Interviewer: What kind of surface does the binder cover here? The target is probable prefoldin subunit 4 from Eimeriidae, and the binder is a 69-residue minibinder.

Target: MASEIDVSEEAQKRLCRFSYLSHSIGTMEERLAVLKKKITALSDASEEVEVSFTDDDLWIKVGQSCYVQQSADGVQEHLSAAQEETRAELRKLDNTLAAYRSEMLELKAKLYAEFGNRVNLDK

Starting binder: MTIQEILDLNYDIQMKFENGEPLPDDDVLRELAEAADEYAAKGDDESQDKALLLRATIYFIRQARKARQ

Structure prediction before any mutation:
């Protein structure tokens, strides 16, 4: 029978932190998947431009309704800049995610130590 | 409610506190407490986890409202 056992203030704070980290990790994992797809798409686009034997002018979107004509070299410069920016964002996100996952594991261990086998927060 | 819904509720309330937005009132607290009590009365582990998380959410709301007084 579940009795009304006083849960420590420390445990209450840990449960709130667990809720925060659980939500935040999920959001960051979704963003990480988006960035990985973007890196792949940019790499594919760069290879496609590089395989072209013609120096055809290309139309590139620079704003909401603005296009400019660009050479293959100009397109490669834009793609390279986007790749560098995306890789930098990916690395920063990976670092933050690793830190949050490490804190989550520590929180789970402390909550398990207090509640024993009566708690399963595997999400 | 699912475990994920309770976790998201707790997170949303934490963000409301940080952003200065209105916090749940006494009627909402009563509803959460009743739900927590119903889950706590069940014998399965998942319901016990739900009760713990709801009670932590109630704890946070009370602390957050007290901090604004």
């Amino acid at each position: 029978m579940a009795s009304e056992i006083d849960v420590s203030e420390e445990a209450q704070k840990r449960l709130c932190r667990f809720s925060y980290l659980s939500h935040s990790i999920g959001t960051m994992e979704e963003r990480l998947a988006v960035l990985k797809k973007k890196i792949t798409a940019l790499s594919d686009a760069s290879e496609e431009v590089e395989v072209s034997f013609t120096d055809d002018d290309l139309w590139i979107k620079v704003g909401q309704s603005c296009y400019v004509q660009q050479s293959a070299d100009g397109v490669q410069e834009h793609l390279s800049a986007a790749q560098e920016e995306t890789r930098a964002e990916l690395r920063k996100l990976d670092n933050t995610l690793a830190a949050y996952r490490s804190e989550m594991l520590e929180l789970k261990a402390k909550l398990y130590a207090e509640f024993g086998n009566r708690v399963n927060l595997d999400k | 409610m699912t475990i994920q819904e309770i976790l998201d509720l707790n997170y949303d309330i934490q963000m409301k506190f940080e952003n200065g937005e209105p916090l749940p009132d006494d009627d909402v607290l009563r509803e959460l407490a009743e739900a927590a009590d119903e889950y706590a009365a069940k014998g399965d582990d998942e319901s016990q986890d739900k009760a713990l998380l709801l009670r932590a959410t109630i704890y946070f709301i009370r602390q957050a409202r007290k901090a604004r007084q």

Designer: It is mostly the face of a helical stretch near the start of the target, plus a loop close to its far end. The helical face mixes greasy and aromatic residues (Leu15, Cys16, Phe18, Tyr20) with polar or charged ones (Glu4, Glu9, Gln12, His23). Phe115 and the loop residues Val119 and Asn120 complete the site. The binder's helix 1 lies over Phe18, Tyr20 and His23, while its helix 3 spans Glu9, Leu15, Cys16 and the loop. These structures and outcomes are all computed, not measured: the complexes are predicted, then judged at the interface.

Interviewer: The starting design is the first template. Round one is Phe60Met, on helix 3. What happens?

Designer: It scores far below the template, which stays unchanged. Phe60 packs against the target's Cys16. With Met60 the model finds no placement it trusts, so there are no new contacts to read. Methionine is greasy too, so the loss may come from the missing flat ring.

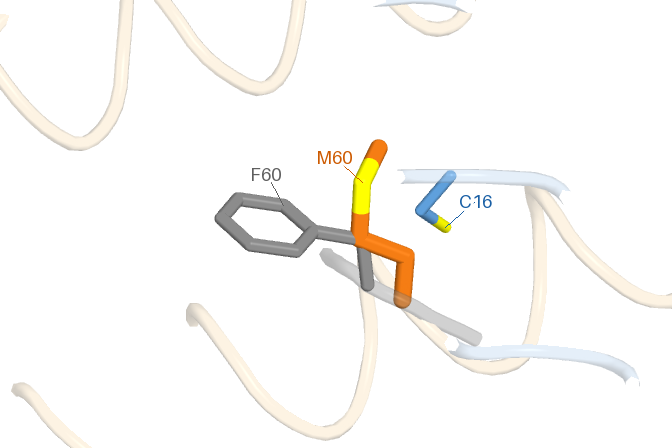
Binder substitution Phe60Met in close-up, with the old side chain in gray, the new one in orange and the target's Cys16 in blue. The close-ups each come from a single predicted structure, whose polar contacts are dashed; the discussion ignores those that don't recur across predictions.

Interviewer: Next is Tyr11Phe, on helix 1. It removes a single hydroxyl.

Designer: It is predicted to be severely damaging, so the template keeps Tyr11. That residue packs on the target's Tyr20 and His23, and the modelled complex with Phe11 has no dependable arrangement. The contacts don't explain this: phenylalanine keeps the ring, and the tyrosine hydroxyl has no hydrogen bond to the target in the model.

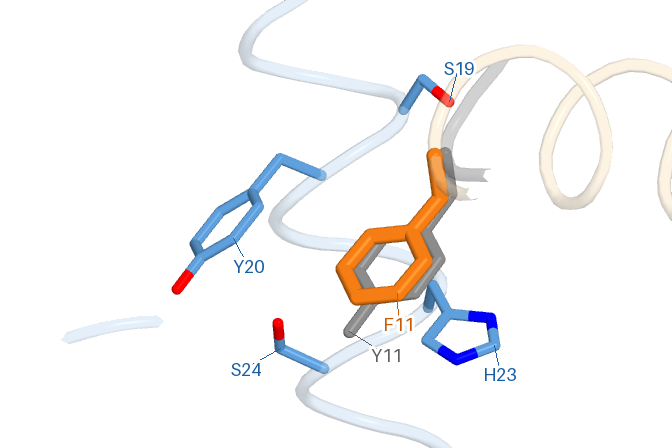
Binder substitution Tyr11Phe beside the target's Ser19, Tyr20, His23 and Ser24.

Interviewer: And Tyr59His, on helix 3?

Designer: It is expected to reduce affinity greatly, and the template is kept. Tyr59 hydrogen-bonds to the target's Glu9 and packs on Glu9 and Gln12. In the variant the whole binder settles in a different pose, where His59 rests on Phe115 instead. Histidine's smaller ring may be too little to hold the original arrangement.

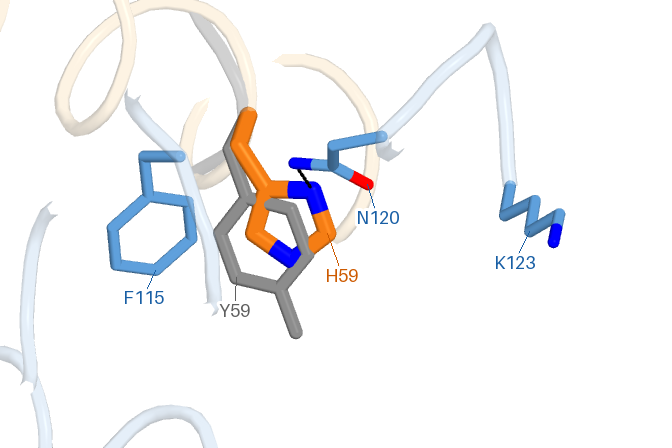
Binder substitution Tyr59His with the target's Phe115, Asn120 and Lys123.

Interviewer: This round pairs Asp45Asn with Tyr59Glu, both on helix 3.

Designer: The pair scores below the template, by a clear margin, so neither is carried forward. Asp45 has no steady target contact, whereas Asn45 packs on Arg118. Glu59 keeps Gln12 but loses both the hydrogen bond and the packing with Glu9. Two negative charges would repel there, which is a likely reason, though the pair doesn't separate the two effects. New packing by Asn10, Gln14 and Leu53 on Cys16 and Leu15 doesn't make up for it.

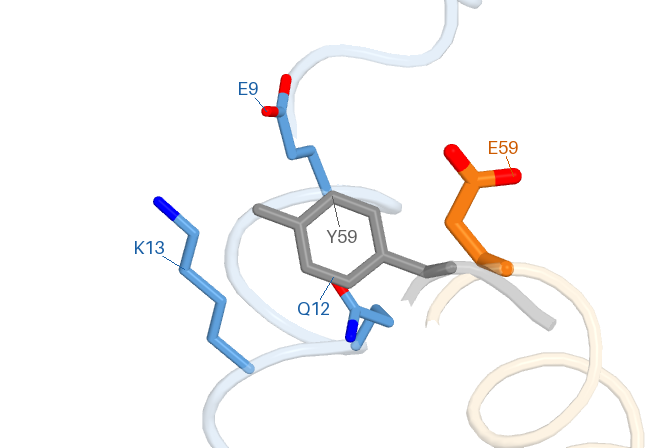
Binder substitution Tyr59Glu near the target's Glu9, Gln12 and Lys13.

Interviewer: Asp49Ser comes with Ala56Tyr, again on helix 3. How does that fare?

Designer: It scores level with the template, which stays as it is. Ser49 keeps the hydrogen bond from its side chain to the backbone of the target's Asn120. Ala56 touches only Leu15, while Tyr56 spreads over Val7, Ala11, Gln12, Leu15 and Phe115. Meanwhile Tyr59 loses its contacts with Glu9. Perhaps the larger side chain's gains are offset by that loss.

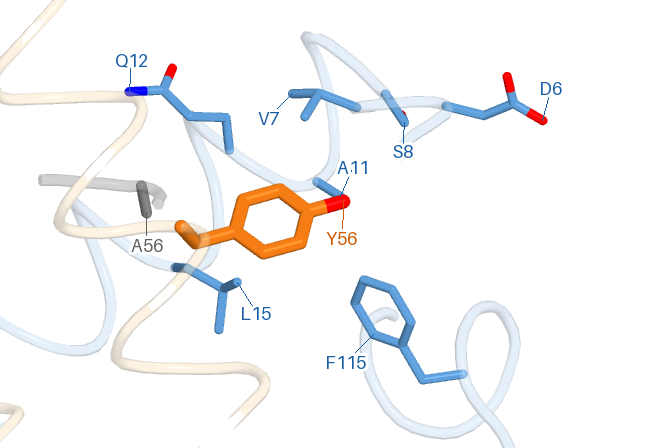
Binder substitution Ala56Tyr among target residues including Val7, Ala11, Gln12, Leu15 and Phe115.

Interviewer: Back on helix 1, Asn10Ser and Tyr11Thr are made together.

Designer: Together they are predicted to be highly damaging, and the template holds. Asn10 packs on the target's Ser19, and Tyr11 on Tyr20 and His23; the model can't settle on a position for the variant. Both new side chains are smaller, so lost packing is a plausible cause, but the pair can't say which matters more.

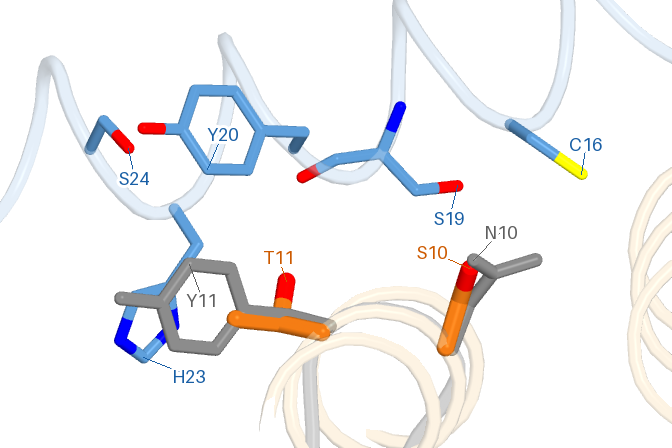
Binder substitutions Asn10Ser and Tyr11Thr near the target's Cys16, Ser19, Tyr20, His23 and Ser24.

Interviewer: What about Leu53Tyr with Ala56Tyr on helix 3?

Designer: Affinity is expected to fall steeply, so the template is unchanged. Leu53 lies at the edge of Leu15, Ser19 and Leu121, and Ala56 packs on Leu15. No reliable pose emerges with both tyrosines. Ala56Tyr was tolerated alongside Asp49Ser, so suspicion leans toward Tyr53, or toward two bulky rings side by side; neither is proven.

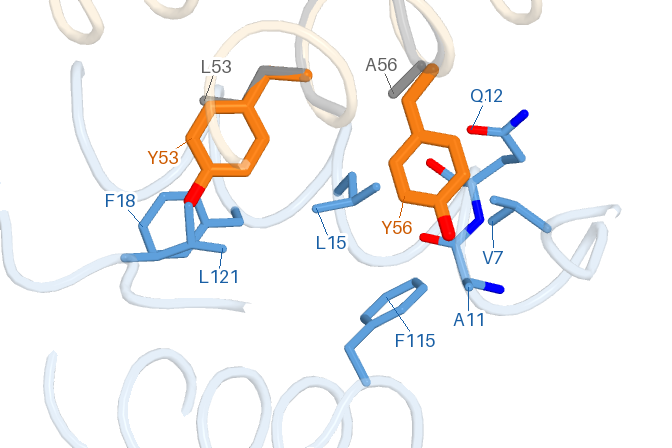
Binder substitutions Leu53Tyr and Ala56Tyr with target residues including Leu15, Phe18, Phe115 and Leu121.

Interviewer: Now Tyr11Arg, on its own.

Designer: It scores far below the template, which keeps its tyrosine. The packing on Tyr20 and His23 can't be traced in the variant, because its pose is too uncertain. Arginine is long and charged and has no aromatic ring, so it is probably a poor stand-in between those two target rings.

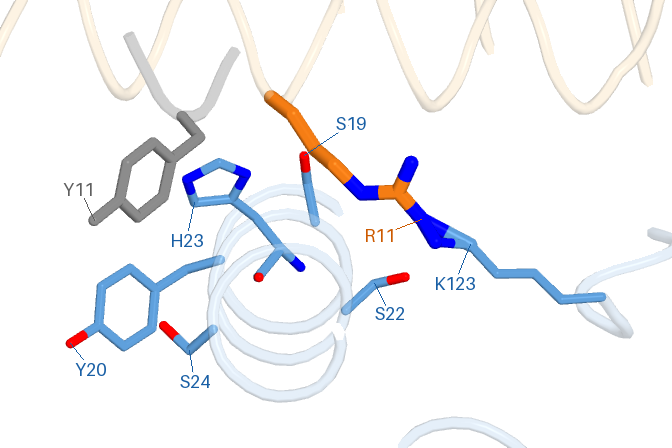
Binder substitution Tyr11Arg with target residues including Ser19, Tyr20, His23 and Lys123.

Interviewer: Tyr59Ala strips helix 3 of a large side chain.

Designer: That is predicted to be very damaging, and Tyr59 stays in the template. Alanine is too short to replace the packing on Glu9 and Gln12, and it can't make the side-chain hydrogen bond to Glu9. The model no longer places the binder with confidence, which fits a need for bulk here.

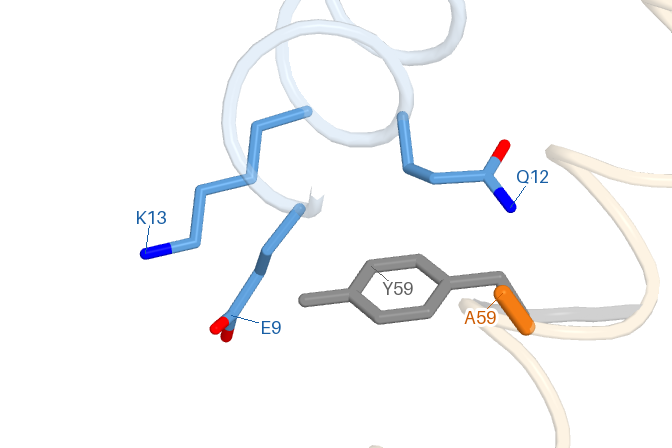
Binder substitution Tyr59Ala near the target's Glu9, Gln12 and Lys13.

Interviewer: Tyr11Asp and Gln14Tyr change two helix 1 positions at once.

Designer: The pair is expected to cost a great deal of affinity, so the template stands. It removes Tyr11's packing on Tyr20 and His23, along with the hydrogen bond from Gln14's side chain to the backbone of Cys16. The variant has no trustworthy pose. Swapping a ring for a small charged group is a likely problem, but Tyr14 may share the blame.

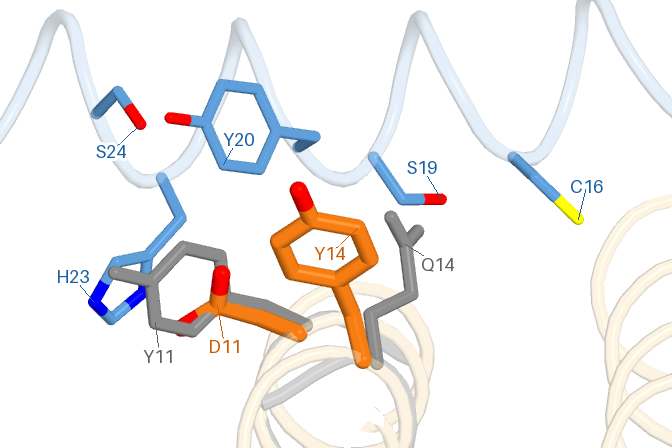
Binder substitutions Tyr11Asp and Gln14Tyr with the target's Cys16, Ser19, Tyr20, His23 and Ser24.

Interviewer: The next pair is Ala40Arg, on helix 2, with Arg55Lys, on helix 3.

Designer: It is predicted to be tolerated, with no real change, so the template remains the same. Ala40 has no steady contact, and Arg40 only grazes the target's Ala2. Arg55 skims Gln12; Lys55 does the same and also brushes Glu4. Both positions are at the rim and the charge at 55 is kept, which probably explains the small effect.

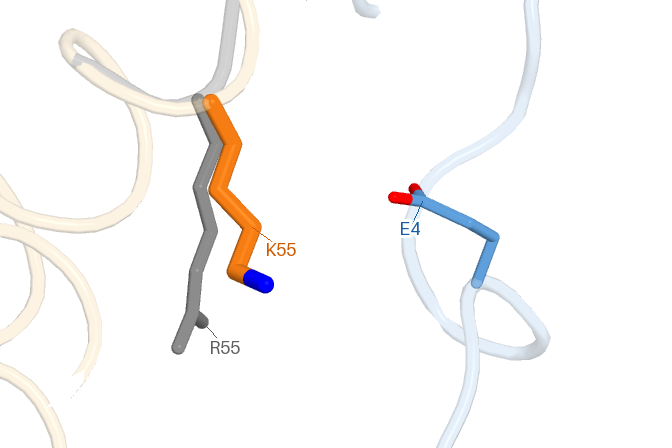
Binder substitution Arg55Lys beside the target's Glu4.

Interviewer: Tyr11Met and Ala56Met put a methionine on each of two helices.

Designer: They score far below the template, and neither is kept. The starting contacts are Tyr11 on Tyr20 and His23, and Ala56 on Leu15. The variant gives no pose firm enough to replace them. Methionine is greasy but not aromatic, which may hurt at 11; whether Met56 adds to the harm is unresolved.

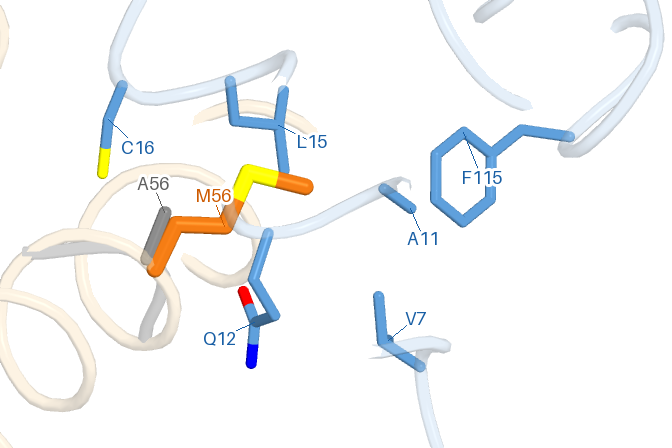
Binder substitution Ala56Met among target residues including Val7, Gln12, Leu15 and Phe115.

Interviewer: Here Arg55Lys is tried alone.

Designer: It is neutral in the predictions, level with the template, which keeps Arg55. Lys55 still skims Gln12 and now grazes Ser3, while Leu53 gains packing on Leu15. One positive side chain replaces another at the edge, so little seems to be at stake.

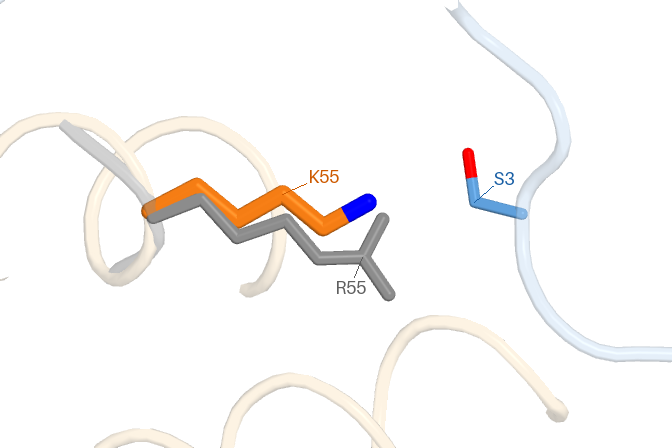
Binder substitution Arg55Lys beside the target's Ser3.

Interviewer: Tyr11Leu is combined with Leu52Phe, on helix 3.

Designer: The combination is predicted to be severely damaging, and the template is retained. Tyr11 loses its ring, and Leu52, which packs on Phe115, becomes larger. No settled pose is found. Either the missing ring or the extra bulk could be responsible, and this round can't separate them.

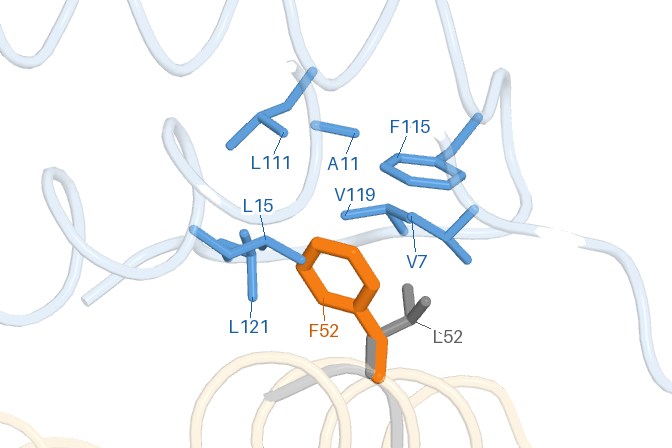
Binder substitution Leu52Phe near target residues including Leu15, Phe115, Val119 and Leu121.

Interviewer: And Arg55Leu with Ala56His, neighbors on helix 3?

Designer: Affinity is expected to drop sharply, so both are left out of the template. Arg55 only skims Gln12, and Ala56 packs on Leu15; the variant's placement is too unsure to compare. A polar ring in place of alanine beside greasy Leu15 may be unwelcome, but the lost charge at 55 could also contribute.

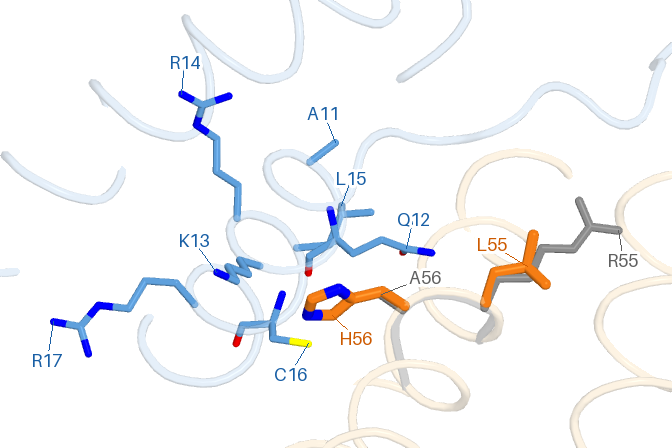
Binder substitutions Arg55Leu and Ala56His with target residues including Gln12, Lys13, Leu15 and Cys16.

Interviewer: Position 59 returns, with Tyr59Trp.

Designer: It is predicted to be advantageous and becomes the new template. Trp59 gives up the hydrogen bond to Glu9 but still packs on Glu9 and Gln12, and it reaches Lys13 and Cys16 as well. The larger aromatic surface probably outweighs the lost bond. Elsewhere, Gln4 gains a hydrogen bond to Lys123 and Asn10 packs on Cys16.

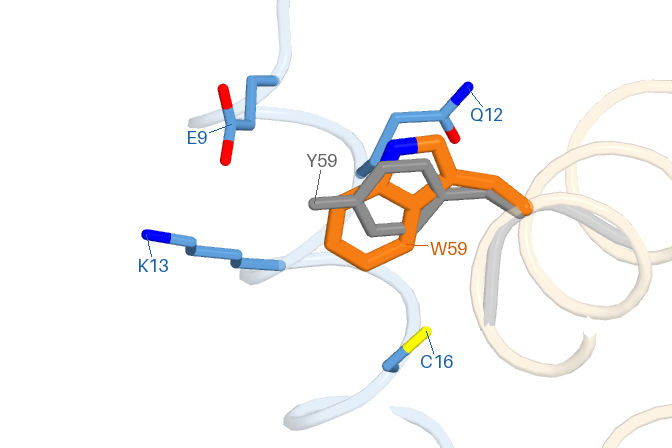
Binder substitution Tyr59Trp with the target's Glu9, Gln12, Lys13 and Cys16.

Interviewer: With Trp59 in place, Asp8Glu and Asn10Arg go into helix 1.

Designer: They score far below the new template, which is kept. Asp8 hydrogen-bonds to the target's His23, and Asn10 packs on Cys16 and Ser19. The variant has no convincing pose. Glutamate keeps the charge but is longer, and arginine is much bulkier than asparagine, so a poor fit in size is a reasonable guess for either or both.

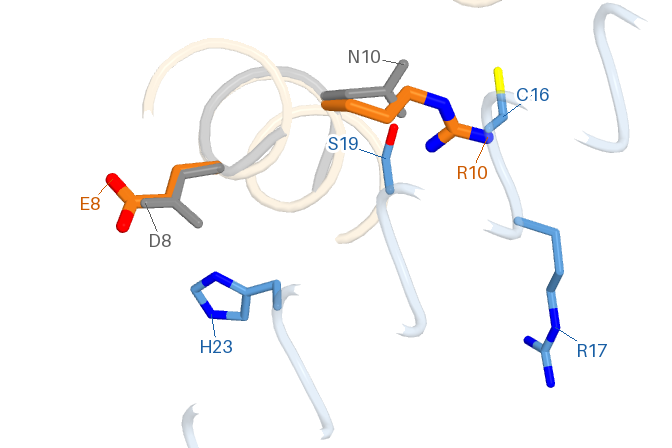
Binder substitutions Asp8Glu and Asn10Arg near the target's Cys16, Arg17, Ser19 and His23.

Interviewer: Tyr11Phe gets a second test, now beside Trp59.

Designer: This time it is predicted to be tolerated, scoring about the same, so the template keeps Tyr11. Phe11 packs on Tyr20 and His23 just as tyrosine does. That suggests the ring does most of the work here. Why the same change fails in the starting design is not clear from the contacts; the Trp59 background may be more forgiving.

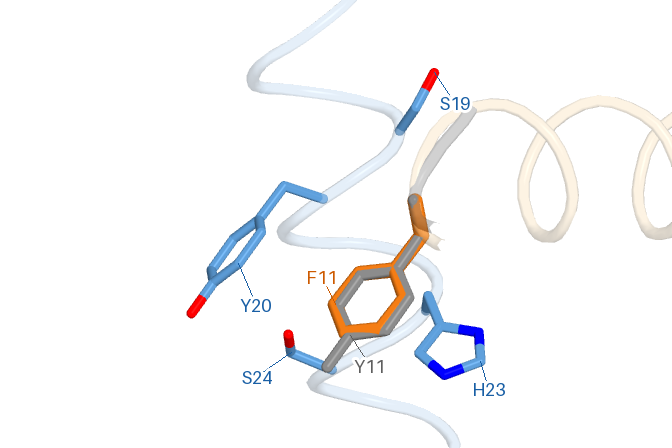
Binder substitution Tyr11Phe, made in the Trp59 background, beside the target's Ser19, Tyr20, His23 and Ser24.

Interviewer: Leu7Ile, on helix 1, is paired with Asp49Thr, on helix 3.

Designer: The pair scores above the template and replaces it, so Ile7 and Thr49 join Trp59. Ile7 holds Phe18 and Ser19 and adds Ser22. Thr49 keeps its side-chain hydrogen bond to the backbone of Asn120 but drops its packing on Asn120 and Leu121. Asp45 now packs on Val119 and Asn120, and Leu53 on Phe18, while Gln4 loses its bond to Lys123. The added packing may drive the gain, but the credit can't be divided between the two substitutions.

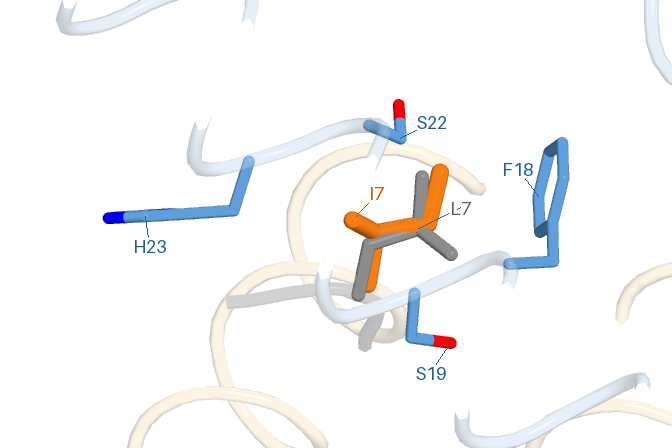
Binder substitution Leu7Ile with the target's Phe18, Ser19, Ser22 and His23.

Interviewer: Which design finishes best?

Designer: The last template, with Leu7Ile, Asp49Thr and Tyr59Trp. It scores far above the starting design, and its modelled interface is confident.

Final binder: MTIQEIIDLNYDIQMKFENGEPLPDDDVLRELAEAADEYAAKGDDESQTKALLLRATIWFIRQARKARQ

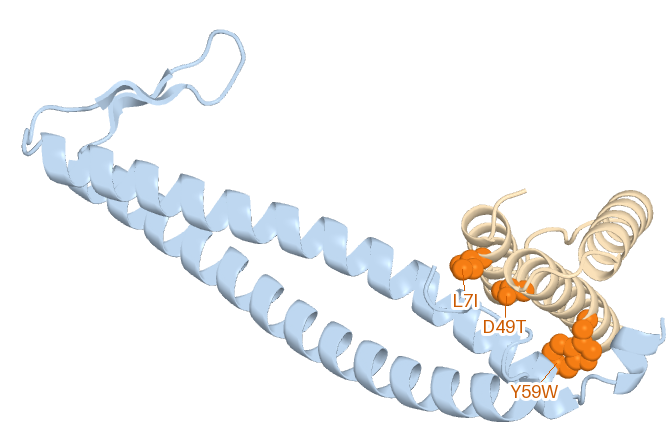
The whole final complex, with the target in pale blue, the binder in pale orange, and the side chains that differ from the start as orange spheres.

Interviewer: So what does this target want from a binder?

Designer: The predictions favor large aromatic side chains at two places. Position 59 does best with tryptophan over Glu9, Gln12, Lys13 and Cys16; alanine and histidine fail there, and glutamate does worse in a pair. Position 11 favors a ring against Tyr20 and His23. Tyrosine is the safer choice, since phenylalanine holds up only beside Trp59. Arginine fails there alone, and every other non-aromatic replacement fails in company. Phe60, on Cys16, also looks worth keeping, as methionine fails.

Around these, the favored pattern is a greasy side chain at 7 for Phe18, and leucines at 52 and 53 for Leu15, Phe115 and Phe18. Position 49 suits a small polar side chain that can bond to the backbone of Asn120. Asp8 for His23, Asn10 for Cys16 and Ser19, and Gln14 for the backbone of Cys16 are sensible to preserve, though they are tested only in pairs. Arg62, which forms a salt bridge with Glu4 in the final model, is never varied.

Position 56 is less certain: alanine is the steady choice, tyrosine passes in one pair and fails in another, and methionine and histidine appear only in failing pairs. Position 55 accepts either arginine or lysine. Above all, the predictions advise against removing the rings at 11, 59 and 60, and against placing a negative charge at 59, close to Glu9.